Biochemist: The target is Regenerating islet-derived 3 gamma, with this sequence: MLPSLGLPRLSWMLLSCLMLLSQVQGEDSQRSERISCPRGSIAYGSSCYVLYKVARSWMSANIACQRRHSGHLASVLSGTEGSFLASLVRNNLNTQSDVWIGLHDPTEGSEPDAGGWEWSSTAMFNYFAWERIPSTVSGLDHCGILSRTSGYLKWKNYNCNVNLPYICQFKG

The starting binder is: SEKEYQRQPLLQKRRFLLRAMRALAHGTPEAIAKFRQAATGAGFNGETNEDYYQFFAAVLRQTEEAIERVDAQ

Predicted starting complex, target first:
């Protein structure tokens, strides 16, 4: 009954959509209260983040992240979050390696325009930082990294079975 | 090109939204839950699958308008 307190469903949805657009663009800068995060993790916005240097495949890394409360491989939902994650990697990783984030394509390239790609967090895409948009025709590399050569600011598709360092995101 | 660089992410988003709408109309319970969670994470809270379908439809219209603006440059 709450969404339909006498208002048409379409009007309610349009209002929610407008609020979403405003919140998405400024969400990470609008949250003044920082959550408390466990030792060894870093608070940013409403989440805690940890870079794990012990390399894992994408799936194993995501499962490892899921052991934390609401944990998953990190999503990159804004340019400012992307800059934070790049800094996290540069400050904590002393090797020359790409880093797993929550990008993957469960459709295995069957959707055109890279339309099968998702965040393992289930977050929607409203920010994109592909170094090169993944091919939909011959995609064997169905997982995504922060690209070292881009300073960890851009994304690339990568072989899901390669062991790489990874970033977990979770609620404290 | 700059135009192509601007356009490609919008095409990717458009496909995601079409998949979400297909799932809410015809999908498995698991697919429906995934896309409802995506909408909830973006701040939308509906009651029915139809509410979520219409949410994704509204975002799709905005995305298509953005594509048209890029194409008109």
């Amino acid at each position: 009954m709450l969404p339909s307190l006498g208002l048409p469903r379409l009007s309610w949805m349009l209002l929610s959509c407008l609020m979403l657009l405003s919140q998405v663009q400024g969400e990470d800068s609008q949250r003044s209260e920082r959550i408390s995060c466990p030792r060894g993790s870093i608070a940013y916005g409403s989440s805690c983040y940890v870079l794990y240097k012990v390399a894992r495949s994408w799936m194993s890394a995501n499962i490892a992240c899921q052991r934390r409360h609401s944990g998953h491989l990190a999503s990159v939902l804004s340019g400012t979050e992307g800059s934070f994650l790049a800094s996290l990697v540069r400050n904590n990783l002393n090797t020359q390696s790409d880093v797993w984030i929550g990008l993957h394509d469960p459709t295995e390239g069957s959707e055109p325009d890279a339309g099968g790609w998702e965040w393992s967090s289930t977050a929607m895409f409203n920010y994109f930082a592909w170094e090169r948009i993944p091919s939909t025709v011959s995609g064997l590399d169905h997982c995504g990294i922060l690209s070292r050569t881009s300073g960890y600011l851009k994304w690339k598709n990568y072989n899901c079975n390669v062991n790489l360092p990874y970033i977990c995101q979770f609620k404290g | 090109s700059e135009k192509e660089y601007q356009r490609q992410p919008l095409l990717q988003k458009r496909r995601f939204l079409l998949r979400a709408m297909r799932a809410l109309a015809h999908g498995t319970p698991e697919a429906i839950a995934k896309f409802r969670q995506a909408a909830t994470g973006a701040g939308f809270n509906g009651e029915t699958n139809e509410d979520y379908y219409q949410f994704f439809a509204a975002v799709l219209r905005q995305t298509e308008e953005a594509i048209e603006r890029v194409d008109a440059q």

Structural biologist: All the structures and binding outcomes we discuss come from prediction, not measurement.

Biochemist: How does F44H/G46I affect the binder's recognition of the target?

Structural biologist: Predicted recognition suffers greatly. Both are binder loop positions: F44 only grazes target S16, and G46 has no stable contact. The mutant cannot be placed reliably on the target. Such sparse contacts don't explain that, though replacing a flexible glycine with a branched isoleucine may strain the loop.

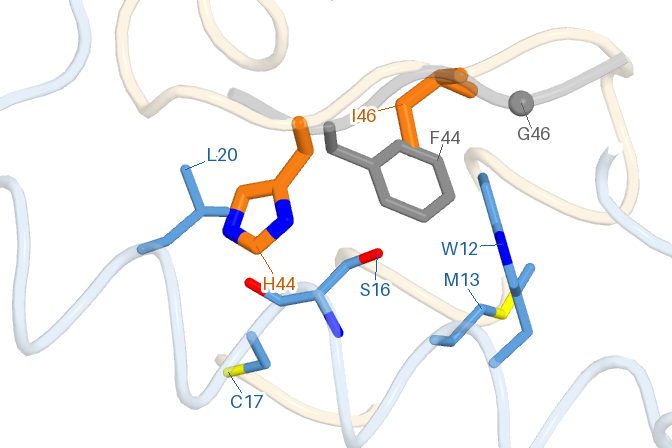
F44H/G46I laid onto the template's pose near target S16, C17 and L20, with old side chains gray, new ones orange and target residues blue. These views use one predicted model apiece and draw its polar contacts as dashes; a bond that most other predictions lack is treated as absent in the text.

Biochemist: Is binding increased, decreased or unchanged by K34H?

Structural biologist: Sharply decreased, in the prediction. K34, on the binder's second helix, lies against target E118 and forms a salt bridge with it. With histidine, no convincing complex emerges. Being shorter and mostly uncharged, it probably cannot maintain that pairing.

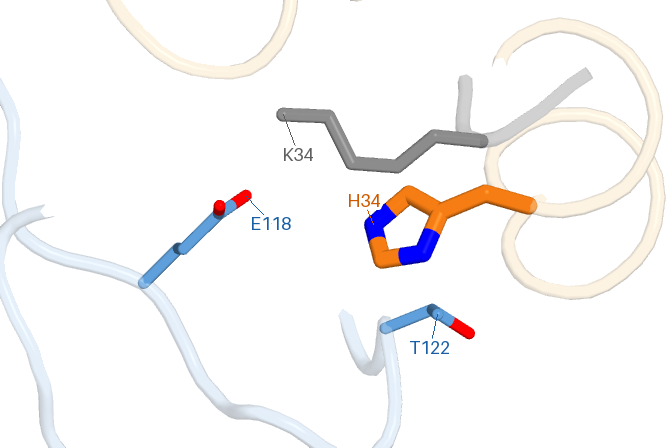
K34H with target E118 and T122.

Biochemist: Should A42R be considered a downgrade from the template?

Structural biologist: Yes, a severe predicted downgrade. Binder A42, also on the second helix, rests against target L20, while the arginine mutant has no dependable binding position. I suspect a long, charged side chain suits this greasy spot poorly.

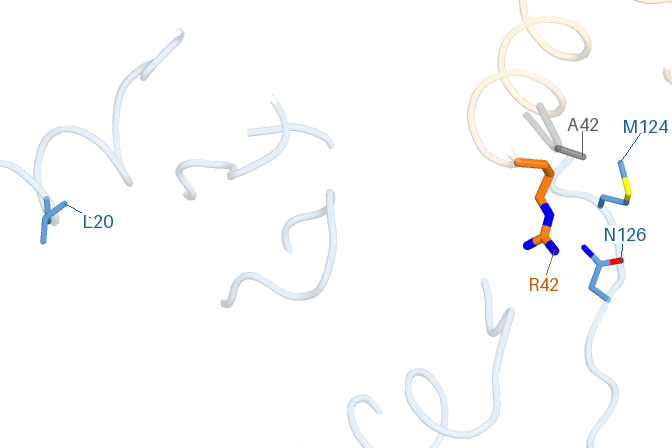
A42R with target L20, M124 and N126.

Biochemist: Does E47M/F55L reduce affinity?

Structural biologist: Yes, predicted affinity falls steeply, and the binding arrangement becomes uncertain. Binder E47 is a loop residue with no lasting contact, but F55, on the third helix, presses against target L20 and M124. Leucine may cover them less well than an aromatic ring, although the two mutations aren't tested separately.

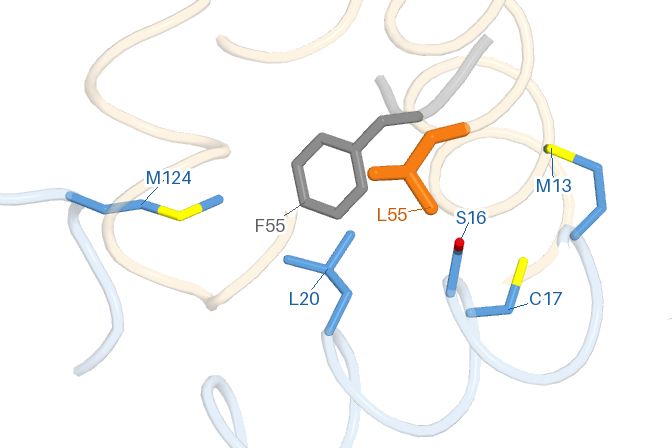
F55L with target residues including L20 and M124.

Biochemist: Is Q12E/E47K harmful or helpful to the complex?

Structural biologist: Very harmful, as modelled, with no trustworthy pose. Q12, on the binder's first helix, sits against target A114 and F128 and hydrogen-bonds to W130. Glutamate puts a charge in that partly nonpolar site, while E47K reverses one in the binder loop. Either could contribute.

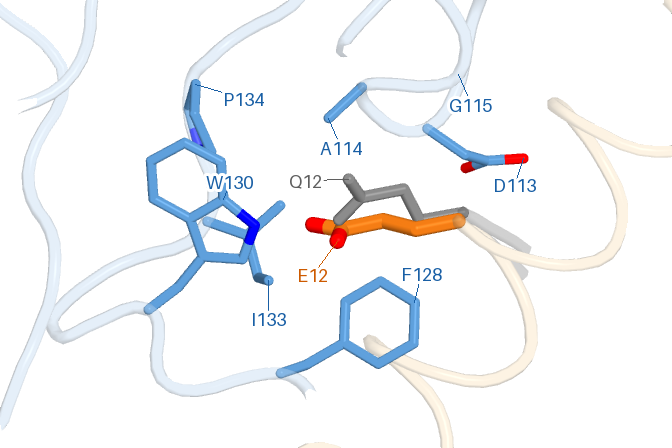
Q12E laid onto the template's pose, with target residues including A114, F128 and W130.

Biochemist: What does F16L/K34L/Q62Y do to recognition?

Structural biologist: It is predicted to suffer badly, and the binder finds no clear placement. In the template, F16 on the first helix contacts target M124, K34 pairs with target E118, and Q62 on the third helix just brushes target C17. Losing the lysine's charge fits the K34H result, but the smaller residue at 16 or the larger one at 62 could matter too.

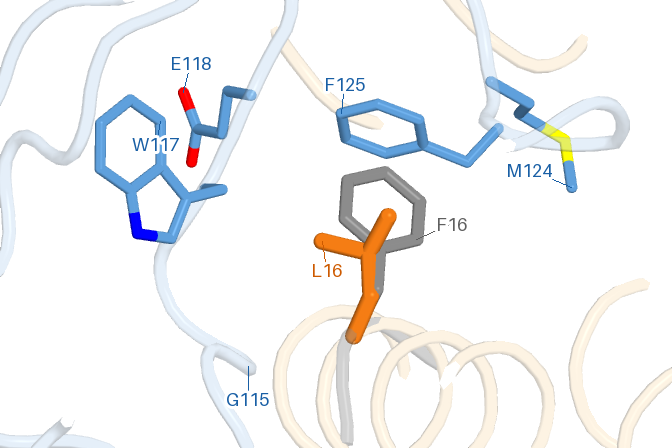
F16L laid onto the template's pose, with target residues including M124 and F125.

Biochemist: How would you classify binding with Q12L/R19N?

Structural biologist: Greatly decreased, by prediction, again without a credible complex. Binder R19, on the first helix, lies along target E111 and G116, hydrogen-bonds to the G115 backbone and forms a salt bridge with E118. Asparagine lacks its reach and charge, and leucine at binder position 12 cannot hydrogen-bond to target W130. Both losses are plausible causes.

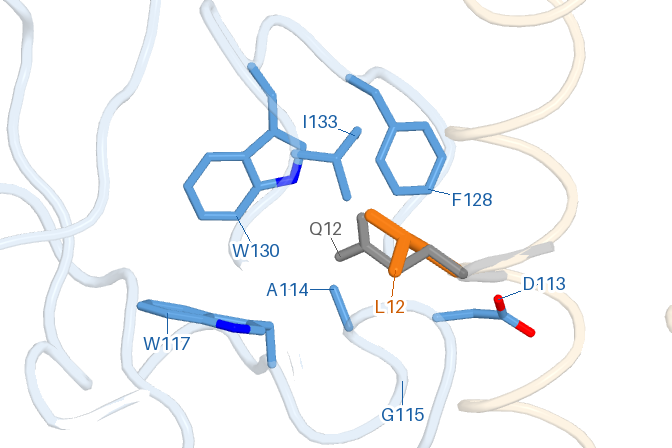
Q12L laid onto the template's pose, with target residues including A114, F128 and W130.

Biochemist: Is K13F a step down from the template?

Structural biologist: Yes, a large predicted step down. K13, on the binder's first helix, donates a hydrogen bond to target N126. Phenylalanine cannot, and the mutant's position on the target is unresolved. That suggests this site needs a polar tip, or has no room for a ring.

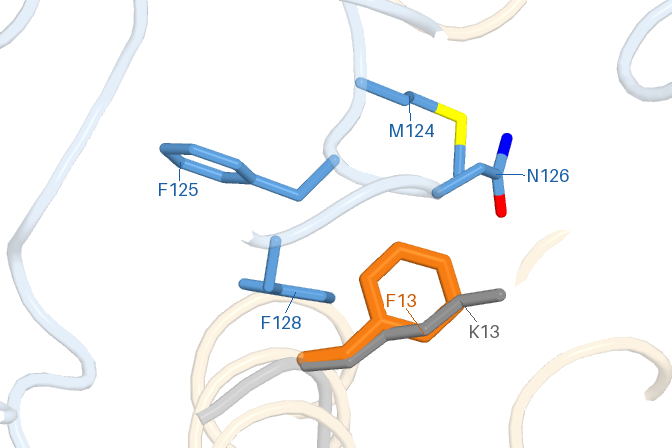
K13F laid onto the template's pose, with target M124, F125, N126 and F128.

Biochemist: Does A42M/G46K weaken affinity?

Structural biologist: No, predicted affinity seems steady. The pose shifts, and binder M42 meets target M124 where alanine met L20, while K46 makes no persistent contact. Binder Q12 gains a hydrogen bond to the target's A114 backbone, and binder L17 and K34 reach target M124 and T122, respectively. Position 42 thus seems to tolerate some flexible, uncharged bulk. With no net gain, the starting design remains the template.

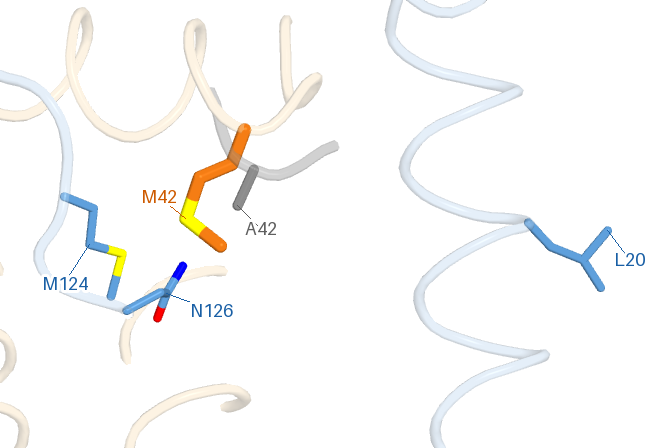
A42M with target L20, M124 and N126.

Biochemist: Does P9L harm or help the complex?

Structural biologist: It helps greatly, in the prediction. Proline, on the binder's first helix, touches target F128, whereas leucine reaches both F128 and I133. Binder Y5 also gains contact with target I133 and a hydrogen bond to the W130 backbone, and binder Q12 bonds to the target's A114 backbone. Leucine probably covers this hydrophobic patch better, and restoring a backbone NH may steady the helix. This mutant becomes the template.

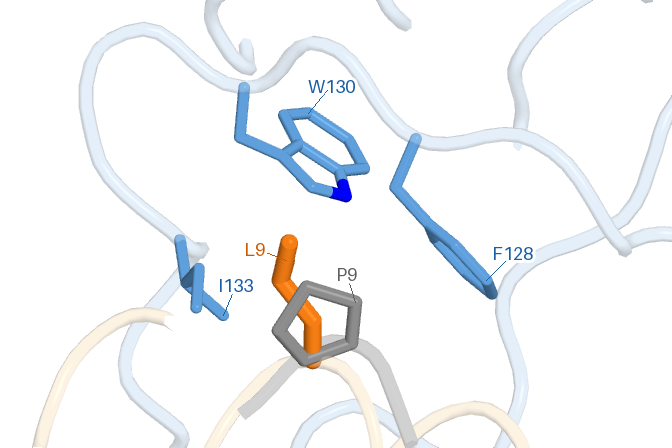
P9L with target F128, W130 and I133.

Biochemist: How is recognition affected by Q8E/F16Y/V59H?

Structural biologist: Predicted recognition improves. Binder position 8, on the first helix, stays against target I133, and position 59, on the third, stays against target M124. Binder Y16 keeps the phenylalanine's contacts with target M124 and F125 and adds a hydrogen bond to the F125 backbone. That new hydroxyl is an attractive explanation, but it isn't isolated. All three mutations join the template.

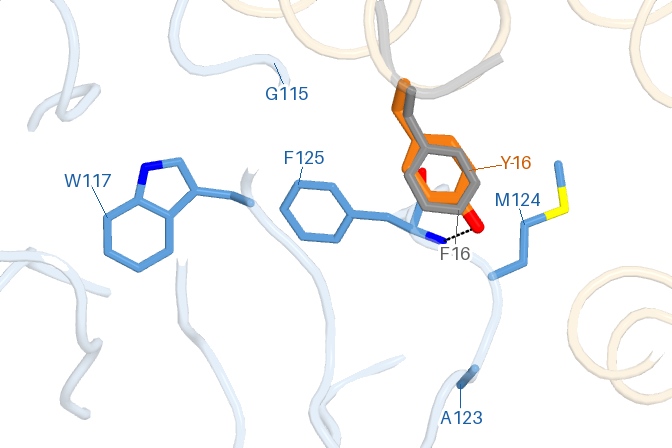
F16Y with target residues including M124 and F125.

Biochemist: Does Q12E alone increase binding, decrease it or leave it unchanged?

Structural biologist: Predicted binding decreases. Glutamate keeps the contacts with target A114 and F128 and the hydrogen bond to W130, but loses F125 and the bond to the A114 backbone. Unlike glutamine, a charged glutamate cannot donate to a backbone carbonyl, which may be why. Binder L11 and R15 also lose touch with target D113 and P112, respectively, and binder Y16 loses its backbone bond. The template keeps Q12.

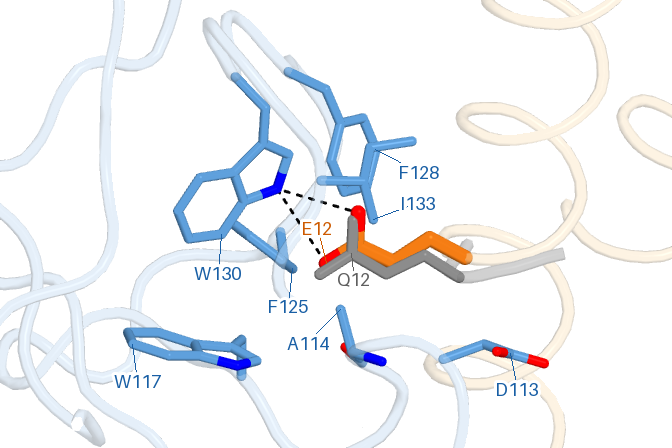
Q12E with target residues including A114, F125, F128 and W130.

Biochemist: Would you count R22E/T28S as a downgrade?

Structural biologist: No, a predicted upgrade. Binder R22, on the first helix, forms a salt bridge with target E111, which glutamate gives up. Loop position 28 stays clear of the target with either residue. Binder R15 comes to rest against target E111 and loses a salt bridge with D113. These contacts don't explain the gain, but the R22 bridge appears dispensable. Both mutations enter the template.

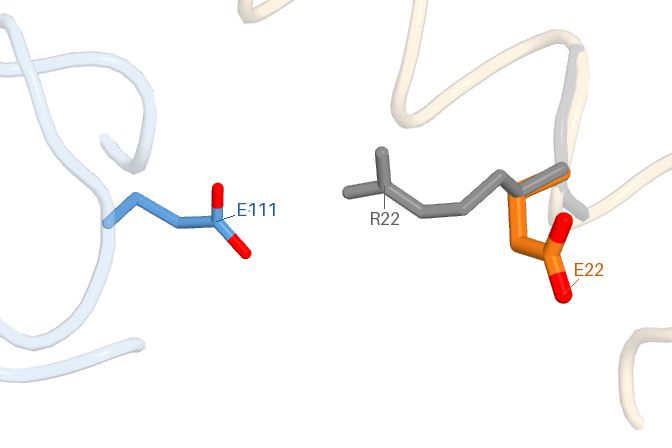
R22E with target E111.

Biochemist: Is affinity reduced by Q37E/F56Y?

Structural biologist: No, computed affinity holds about level. Q37, on the binder's second helix, hydrogen-bonds to target T122, which glutamate only skims. On the third helix, either ring at 56 lies against target M124. Binder Q12 also loses contact with target F125. These losses seem affordable, but the template stays as it is.

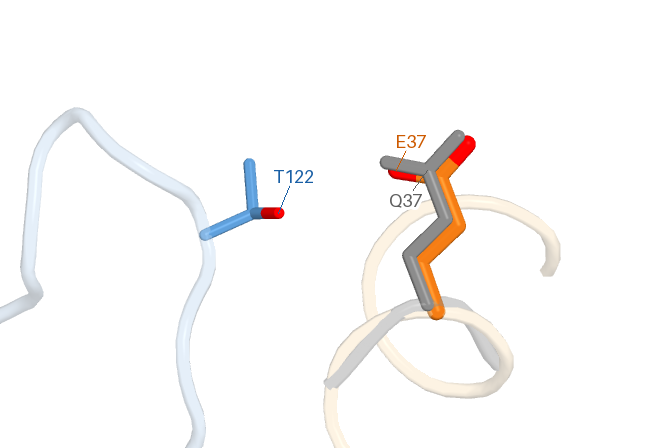
Q37E with target T122.

Biochemist: Is L9I/Q12E harmful or helpful?

Structural biologist: Neither; it is roughly neutral in the prediction. Binder I9 covers target F128 and I133 as leucine does. Binder E12 again lacks the bond to the target's A114 backbone, but this time it keeps F125 and lies against W130 as well as hydrogen-bonding to it. Binder R15 loses contact with target E111. Glutamate's cost therefore seems to depend on context, perhaps the isoleucine, though the template has also changed since Q12E alone. Neither mutation is kept.

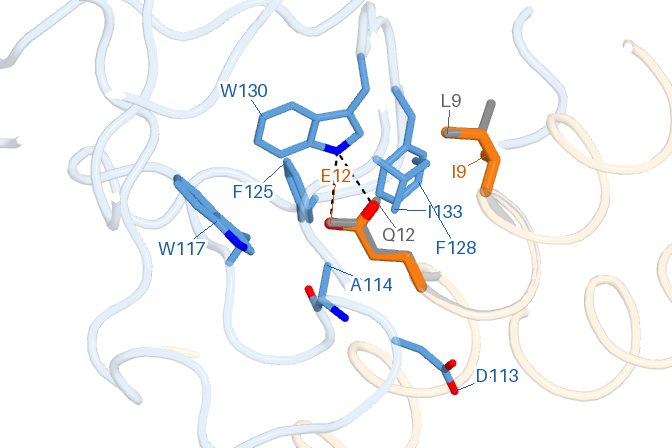
L9I/Q12E, with the old binder laid onto the new pose and target residues including F128, W130 and I133.

Biochemist: What happens to recognition with R15Q?

Structural biologist: Predicted recognition looks essentially the same. R15, on the binder's first helix, lies along target E111, P112 and G115. Glutamine keeps the latter two contacts and hydrogen-bonds to E111, while binder Q12 loses touch with target F125. A positive charge seems unnecessary at 15, but the template retains arginine.

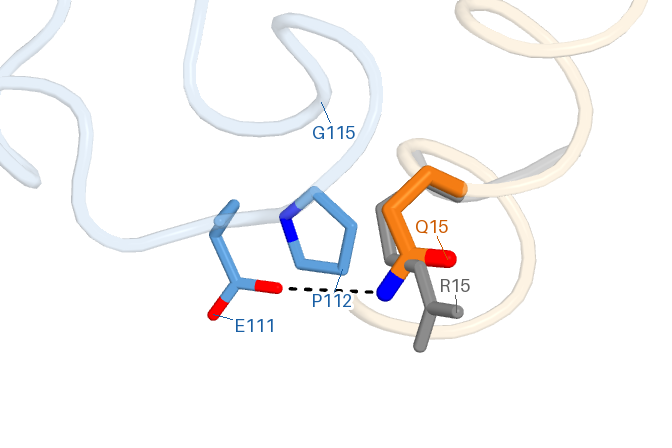
R15Q with target E111, P112 and G115.

Biochemist: Which design is best overall?

Structural biologist: The one carrying Q8E/P9L/F16Y/R22E/T28S/V59H. It is predicted to bind far better than the start, with a confidently modelled interface. Its sequence is: SEKEYQRELLLQKRRYLLRAMEALAHGSPEAIAKFRQAATGAGFNGETNEDYYQFFAAHLRQTEEAIERVDAQ

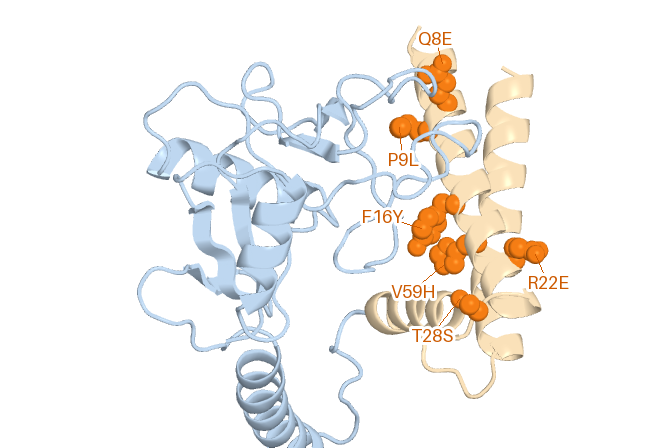
The whole final complex, with the target pale blue, the binder pale orange and side chains that differ from the start as orange spheres.

Biochemist: So what does this target want from a binder?

Structural biologist: The predictions favor a helix laid along the target's loops between E111 and I133. At binder position 9 they favor leucine over proline, covering target F128 and I133, with binder Y5 alongside; isoleucine makes the same contacts. Glutamine is preferred at 12, where it bonds to both the target's A114 backbone and W130. Tyrosine at 16, part of an improved triple mutant, reaches the target's F125 backbone.

They also favor keeping binder K13 for target N126, and the long, positive binder residues R19 and K34 for target E118, with the evidence for K34 more direct. Binder A38, A42, F55, F56 and H59 surround target M124 with small nonpolar side chains and rings. Positions 15, 22 and 37 appear more forgiving.

The substitutions to avoid are phenylalanine at 13, histidine at 34, arginine at 42 and, in most contexts tried, glutamate at 12. Leucine at 12, 16, 34 or 55, asparagine at 19 and the F44H/G46I loop change are suspect too, though each mutation is seen only in combination.